Student: The site on this target, an RNA-binding protein from Cupriavidus, features a helix lysine flanked by an arginine and a tyrosine. Here is the target: MSRLMLTNVDPDATDDDIHAFLRKYGLPDSNILEHLEGDGSRPSVVLTYDDVDAETLHKFAERIHHMFWRGRELVADVMHDRFA

The starting binder is an antibody Fv, with its heavy chain (HC) and light chain (LC) each numbered sequentially: VH: EVQLQQSGPELVQPGASVKISCKTSGYTFTDYLVHWVKQSHGKSLEWIGGIDPDSGKASYKQSFKDKATLTVDKSSSTAYMELNSLTSEDSAVYYCATGGLAYWGQGTLVTVSA VL: DILLTQSPAILSVSPGERVSFSCRASQSVSSLLHWFQQRINGSPRLLIEYATKLASGIPSRFSGSGSGTDFTLTINSVESEDIADYYCQQQYSEPYTFGSGTKLEIK

Co-folded model of the target and the binder:
Amino acid sequence: MSRLMLTNVDPDATDDDIHAFLRKYGLPDSNILEHLEGDGSRPSVVLTYDDVDAETLHKFAERIHHMFWRGRELVADVMHDRFA
Amino acid sequence: EVQLQQSGPELVQPGASVKISCKTSGYTFTDYLVHWVKQSHGKSLEWIGGIDPDSGKASYKQSFKDKATLTVDKSSSTAYMELNSLTSEDSAVYYCATGGLAYWGQGTLVTVSA
Amino acid sequence: DILLTQSPAILSVSPGERVSFSCRASQSVSSLLHWFQQRINGSPRLLIEYATKLASGIPSRFSGSGSGTDFTLTINSVESEDIADYYCQQQYSEPYTFGSGTKLEIK
């Protein structure tokens, strides 16, 4: 089980929009997609993958990090300690 | 049904250029990268590059950066690859592919006369 | 560039036999390794994605295993329609690369 955090996601993007973008760059659909409310300044989502190892997920994060999508520059990180 | 229809075979002289088309249908054109792949006779497949149809941004294998140019036309859901300064080494079948390489065109044979 | 070495170059088996195709990467490609079939005069056809996931419309006699550097495609009971060339392909690092292929023949 590995988790990817996307920060600065367009708040109007649907779960399907997020998955379609990730599929375009080679990442399968996540098993779980959760929205984080945080302090509200930069919307975030956490994608949980049951069958994607951490090395593979790090490669995907590197691939999409700083991509401009739907008017925003994405921040992509693999979750620290894989459980947070 | 997803379809990728490539332009027909090309017979050309050394030094010429060709532009291969890949017309897509049956899916949302901007949802996937379009990749281009070379297959020389009796040899394996070689990735040339890929293009994001939404942004028009392309990436290339280094050996193809000065050989190939990838473009798209969103209004016709068509991807293009132009090969310049052709030599006999460029004679091959060229494929377009999309959907994470789940869908392939029928291939375009390019023959460069000796 | 990541080199994918497929062995053997030719597999020759009888109908109904189990056959395995080997693909070895020159460095780890994690699980970003895919398998393709190419019949004579045909375009490549995706069989397995992400090392183990059966692609849509592919018969369950096909399966994939491995991660990192060592990968295997298996046909658990070969049929005559499986006569083809088989390629592995990595999408871990650009340039994406294919193996040299293994030809499957039916005795």

How does it meet that lysine?

Tutor: Target K24 forms a salt bridge with HC D52, packs against HC L33 and hydrogen-bonds to the backbone of HC T30. The LC covers target G26 and P28 and the stretch from D53 to R63. Every structure and outcome here comes from computational prediction, not from measurement.

Student: I'll call the best design so far the working design, and mark binder residues HC or LC, leaving target residues unmarked. What does HC Y32F, in CDR-H1, do?

Tutor: It ranks far lower. The tyrosine only grazes R23 and K24, yet with phenylalanine the prediction finds no reliable placement for the binder. The substitution removes just a hydroxyl, and such faint contacts don't explain so large an effect.

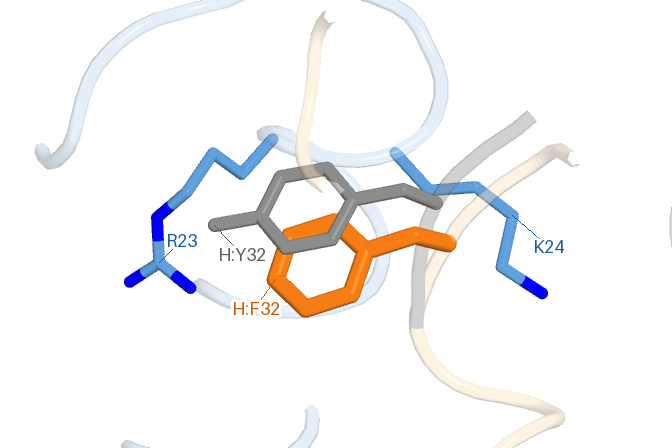
HC Y32F near target R23 and K24, with the old side chain gray, the new one orange and the target's residues blue. These views use one predicted model apiece and draw its polar contacts as dashes; the text follows the consensus of the predictions, so the two can differ.

Student: What about LC L32I in CDR-L1 together with LC K53M in CDR-L2?

Tutor: The predicted effect is negative. The leucine rests against T56, K59 and F60, while isoleucine, which branches closer to the backbone, keeps T56 and F60 but misses K59. Neither residue at LC 53 makes a lasting contact. Elsewhere, LC Y92 gains a backbone hydrogen bond to R63, and LC S28 loses its bond to E55. This mutant can't tell us which substitution is responsible.

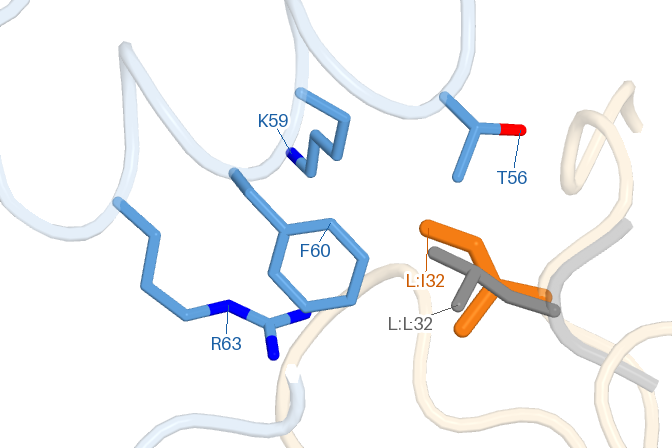
LC L32I with target T56, K59, F60 and R63.

Student: Suppose HC 32 becomes acidic, with Y32D.

Tutor: That mutant ranks lower. An acid beside R23 and K24 sounds attractive, but the short aspartate only brushes K24 and forms no salt bridge. HC D52 also stops packing against K24, and the hydrogen bonds from LC S28 to E55 and LC S31 to D53 disappear. The cost may lie in that wider loosening.

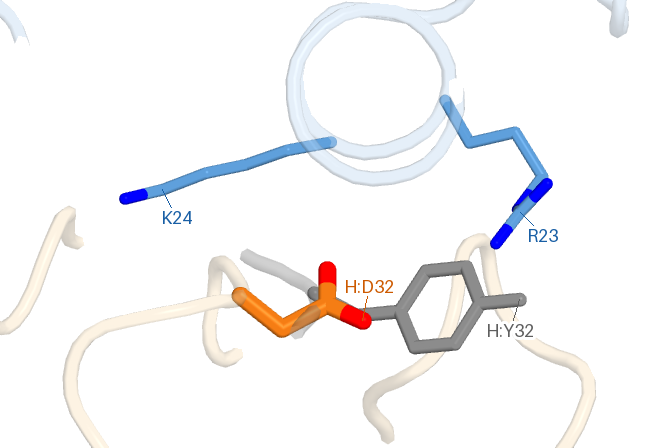
HC Y32D beside target R23 and K24.

Student: How does HC L33I in CDR-H1 fare with LC E94S in CDR-L3?

Tutor: The predicted effect is strongly negative. HC L33 lies against K24 and Y25, and LC E94 has no stable contact, but the mutant has no dependable pose to compare. Isoleucine's different branching might fit poorly there, though the LC substitution could also contribute.

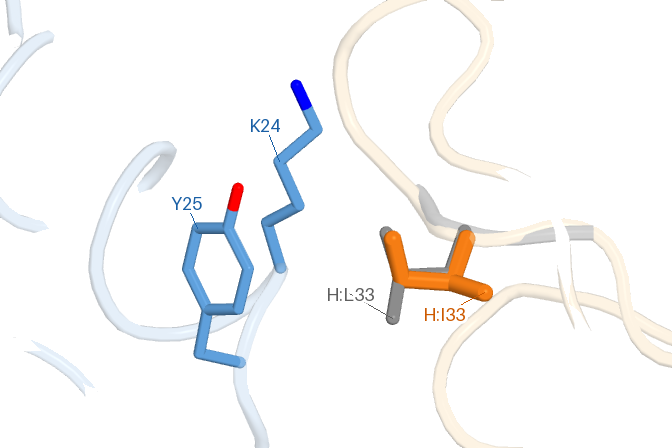
HC L33I with target K24 and Y25.

Student: And LC Y50L, in CDR-L2?

Tutor: It ranks higher and becomes the working design. The tyrosine hydrogen-bonds to the backbone of G26 and packs against P28. Leucine gives up the bond and keeps the packing. Proline offers a nonpolar ring, so I infer that a smaller hydrophobic side chain suits this spot well enough to do without the bond.

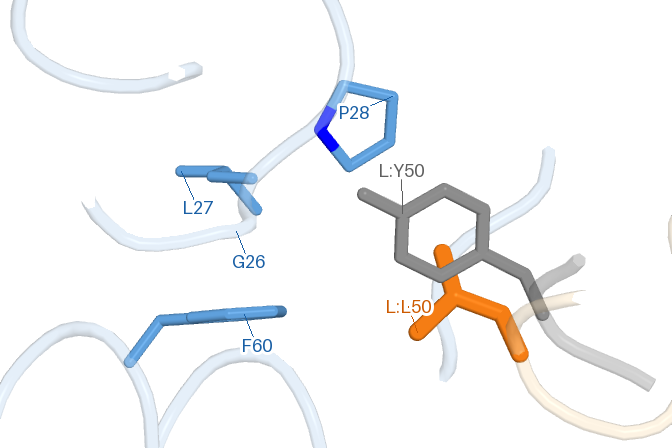
LC Y50L with target G26, L27, P28 and F60.

Student: With that leucine in place, what does LC S30N do in CDR-L1?

Tutor: Its predicted effect is negative. Both residues sit against E55 and T56, but serine hydrogen-bonds to T56, whereas the longer asparagine bonds to the backbone of E55. LC S28 loses its own bond to E55. HC D31 gains packing on A20 and HC Y32 a bond to R23, without rescuing the mutant. A short hydroxyl side chain may simply match T56 better.

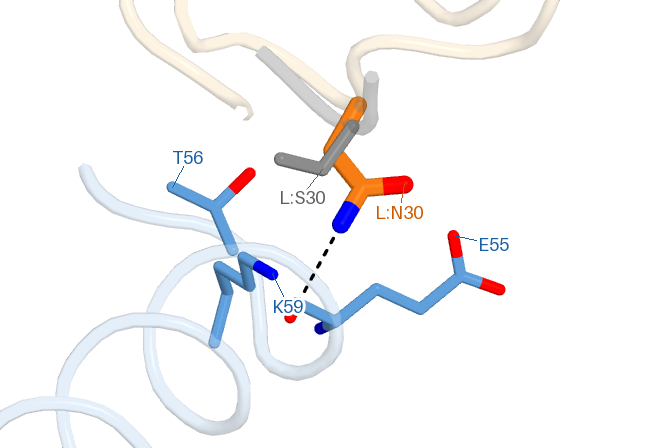
LC S30N with target E55, T56 and K59.

Student: What happens with HC D52Y in CDR-H2 plus LC Y96S in CDR-L3?

Tutor: The pair ranks much lower. The binder adopts a different pose, with the new tyrosine against F68. Gone are the aspartate's salt bridge and packing with K24 and its hydrogen bond to Y25, along with the light touch of LC Y96 on R63. Removing the lysine's charge partner is a plausible cause, but it isn't isolated here.

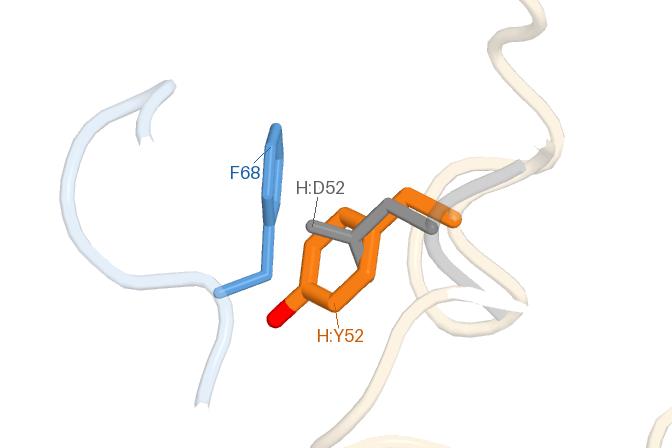
HC D52Y with target F68, the old binder laid onto the new pose.

Student: Then take HC D52E, along with LC Y92D in CDR-L3.

Tutor: Again the predicted effect is large and negative. Glutamate keeps the salt bridge and packing with K24 but loses the bond to Y25. LC 92 trades aromatic packing on K59 for a salt bridge to it. The pose shifts, and LC S30 loses its bond to T56. Pairing charges evidently isn't enough: the longer acid, the missing ring or both may disturb the fit.

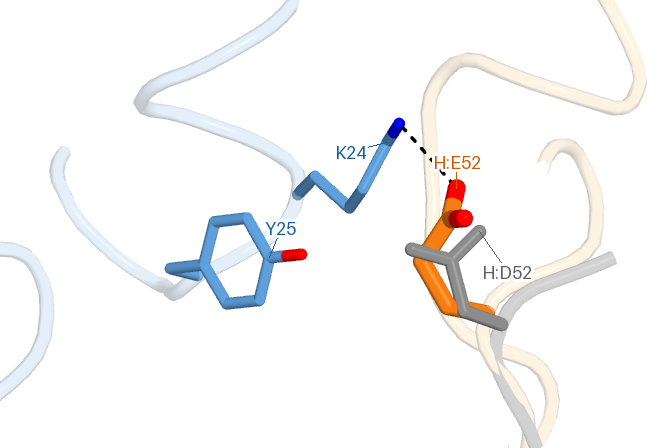
HC D52E with target K24 and Y25.

Student: What about removing a side chain, as LC S28G does in CDR-L1?

Tutor: The ranking is essentially unchanged, so the working design keeps its serine. That serine hydrogen-bonds to E55, and glycine makes no persistent contact. The bond seems to be worth little, perhaps because water can satisfy the same groups.

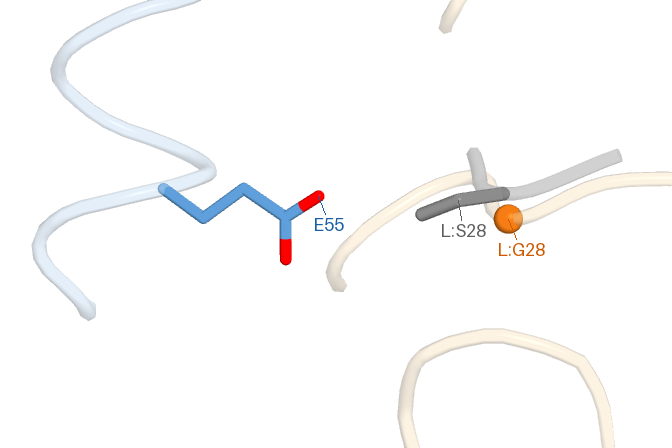
LC S28G near target E55.

Student: How about LC S30T and LC L32I together?

Tutor: This mutant ranks higher, and both substitutions enter the working design. Threonine keeps serine's packing on E55 and T56 and its bond to T56, while adding a methyl group. Isoleucine this time touches T56, K59 and F60, as leucine does. LC L50 now reaches F60, HC Y32 bonds to R23, and LC S28 lets go of E55. The LC may be seated more snugly on the helix, but neither substitution can take the credit alone. LC L32I also appears in the earlier, lower-ranking pair, so its partner and background may matter.

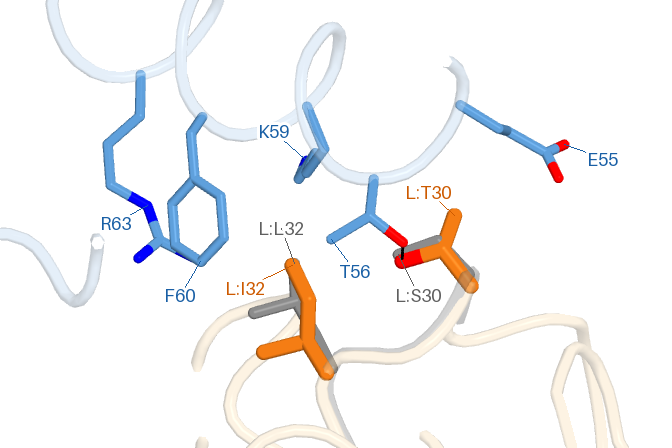
LC S30T and LC L32I with target E55, T56, K59, F60 and R63.

Student: What does HC Y32D do on this new background?

Tutor: The predicted effect is about neutral, and the tyrosine stays. It now packs against R23 and hydrogen-bonds to it, while aspartate merely skims K24. The contacts don't explain why losing more costs less than before. Possibly the revised LC makes the interface less dependent on this position.

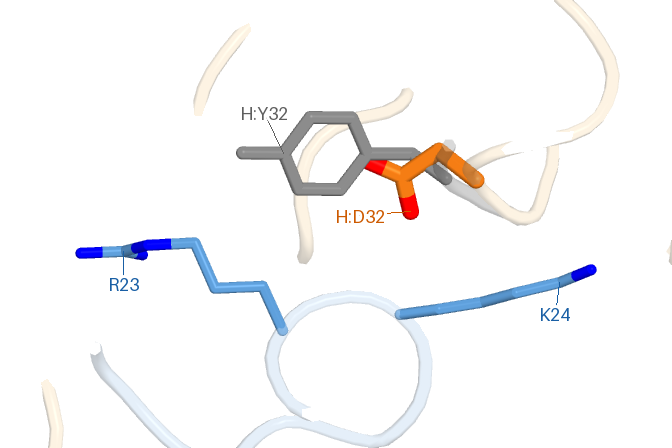
HC Y32D beside target R23 and K24.

Student: And next door, HC L33F?

Tutor: The effect is predicted to be positive, and the working design takes the phenylalanine. By this stage the leucine packs only against K24, whereas the ring covers both K24 and Y25. HC D52 no longer packs on K24 but keeps its salt bridge. A broad aromatic face probably suits the lysine's hydrocarbon stem and the neighboring tyrosine ring.

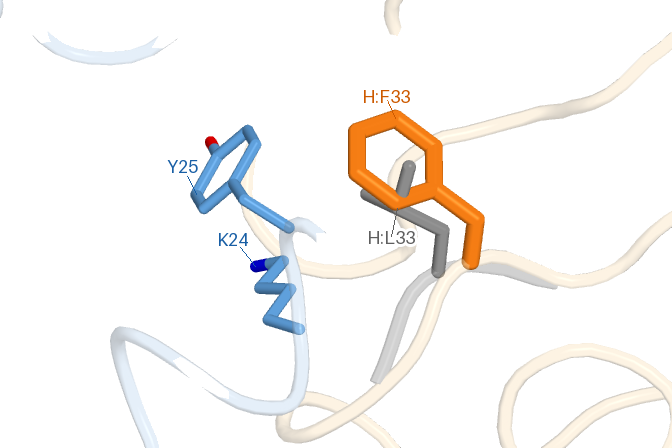
HC L33F with target K24 and Y25.

Student: What if HC D52R reverses the charge?

Tutor: It ranks far lower. The aspartate pairs with K24, and with arginine no trustworthy pose emerges. A long, positive side chain facing a lysine would be expected to repel and crowd it. As a lone substitution, this is the clearest evidence that aspartate matters here.

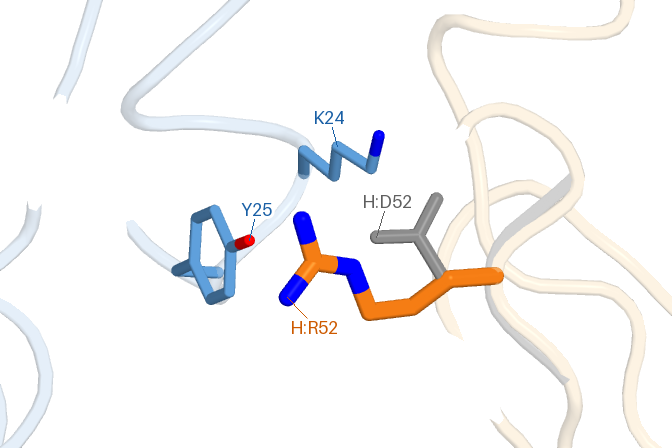
HC D52R with target K24 and Y25, the mutant laid onto the earlier design's pose.

Student: What comes of changing both residues numbered 32, with HC Y32F and LC I32T?

Tutor: That combination ranks lower. Phenylalanine packs against R23 and K24 but cannot make tyrosine's hydrogen bond to R23. The smaller, more polar threonine only grazes T56 and F60, where isoleucine sits firmly against both and K59. LC S31 loses a bond to T56, while LC Y92 gains a backbone bond to K59. Thinner hydrophobic packing could be the cause, as could the missing HC hydroxyl.

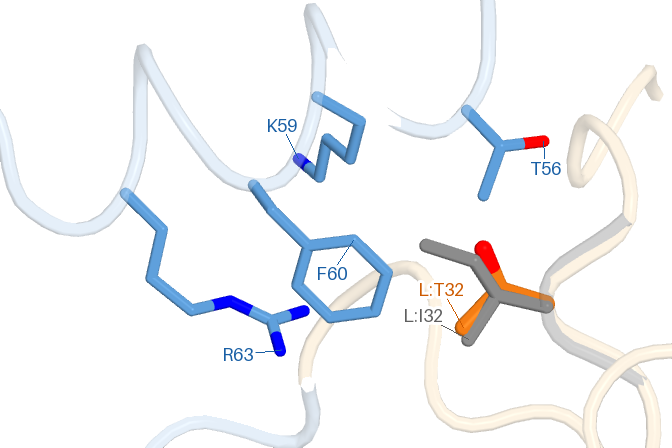
LC I32T with target T56, K59, F60 and R63.

Student: How does HC F33M do with LC T30R?

Tutor: The predicted effect is heavily negative. Flexible methionine keeps K24 but loses the ring's contact with Y25. Arginine still lies against E55 and T56, but swaps the bond to T56 for one to the backbone of E55, as asparagine does, and forms no salt bridge. HC D31 picks up packing on A20. Either substitution could account for the drop.

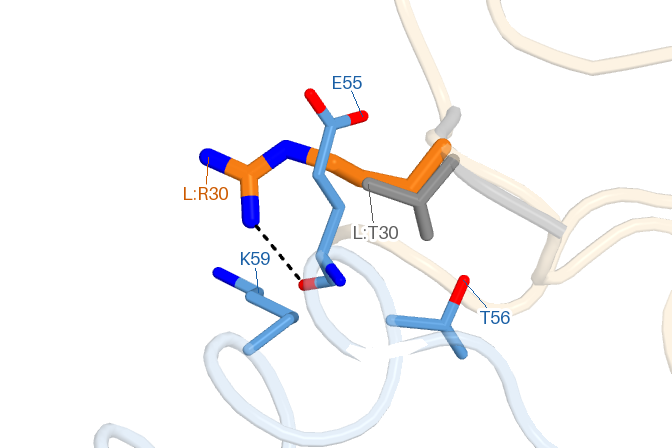
LC T30R with target E55, T56 and K59.

Student: And HC D31Y, in CDR-H1?

Tutor: It ranks lower. Aspartate hardly touches A20 and K24. Tyrosine does pack against A20, but HC T30 loses its backbone hydrogen bond to K24. The bulky ring may nudge the loop, gaining a peripheral contact at the expense of a more useful one.

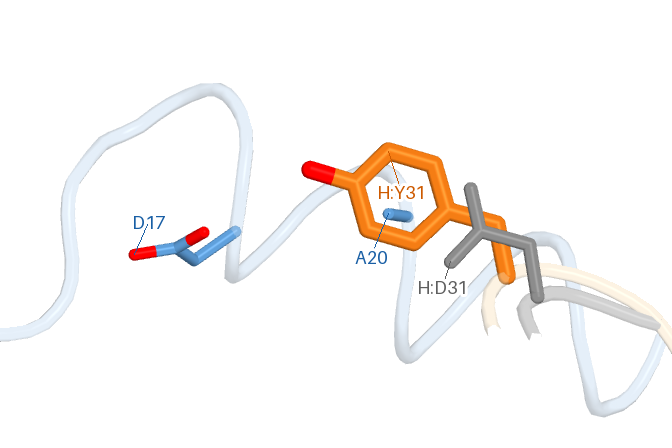
HC D31Y with target D17 and A20.

Student: Which design comes out best overall?

Tutor: The one carrying HC L33F with LC S30T, L32I and Y50L. It ranks far higher than the start, and its interface is predicted with confidence. Its sequence is: VH: EVQLQQSGPELVQPGASVKISCKTSGYTFTDYFVHWVKQSHGKSLEWIGGIDPDSGKASYKQSFKDKATLTVDKSSSTAYMELNSLTSEDSAVYYCATGGLAYWGQGTLVTVSA VL: DILLTQSPAILSVSPGERVSFSCRASQSVTSILHWFQQRINGSPRLLIELATKLASGIPSRFSGSGSGTDFTLTINSVESEDIADYYCQQQYSEPYTFGSGTKLEIK

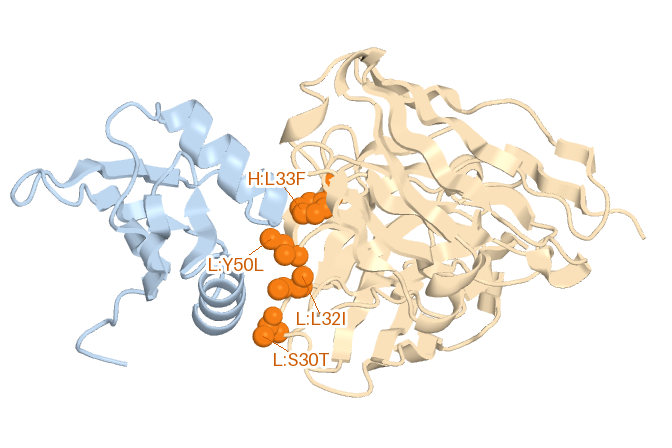
The whole final complex, with the target pale blue, the binder pale orange and the side chains that differ from the start as orange spheres.

Student: So what does this target want from a binder?

Tutor: Around K24, the predictions favor aspartate at HC 52 for the salt bridge, an aromatic ring at HC 33 that also covers Y25, and an intact backbone bond from HC T30. Tyrosine at HC 32, next to R23, is the safest choice, though its importance depends on the background.

On the LC, they favor a small hydroxyl side chain at 30 for T56, a branched hydrophobic one at 32 against T56, K59 and F60, and leucine at 50 over P28 and F60. LC S31 bonds to D53 and T56, the backbones of LC Q91 and Y92 bond to R63, and LC Y92 packs against K59, although none of these is tested alone. The bond from LC S28 to E55 appears dispensable.

They disfavor a positive charge at HC 52, a bulky ring at HC 31, and longer side chains at LC 30 that give up the bond to T56. Adding a salt bridge or an edge contact is no guarantee of better predicted binding when the fit around K24 or T56 suffers.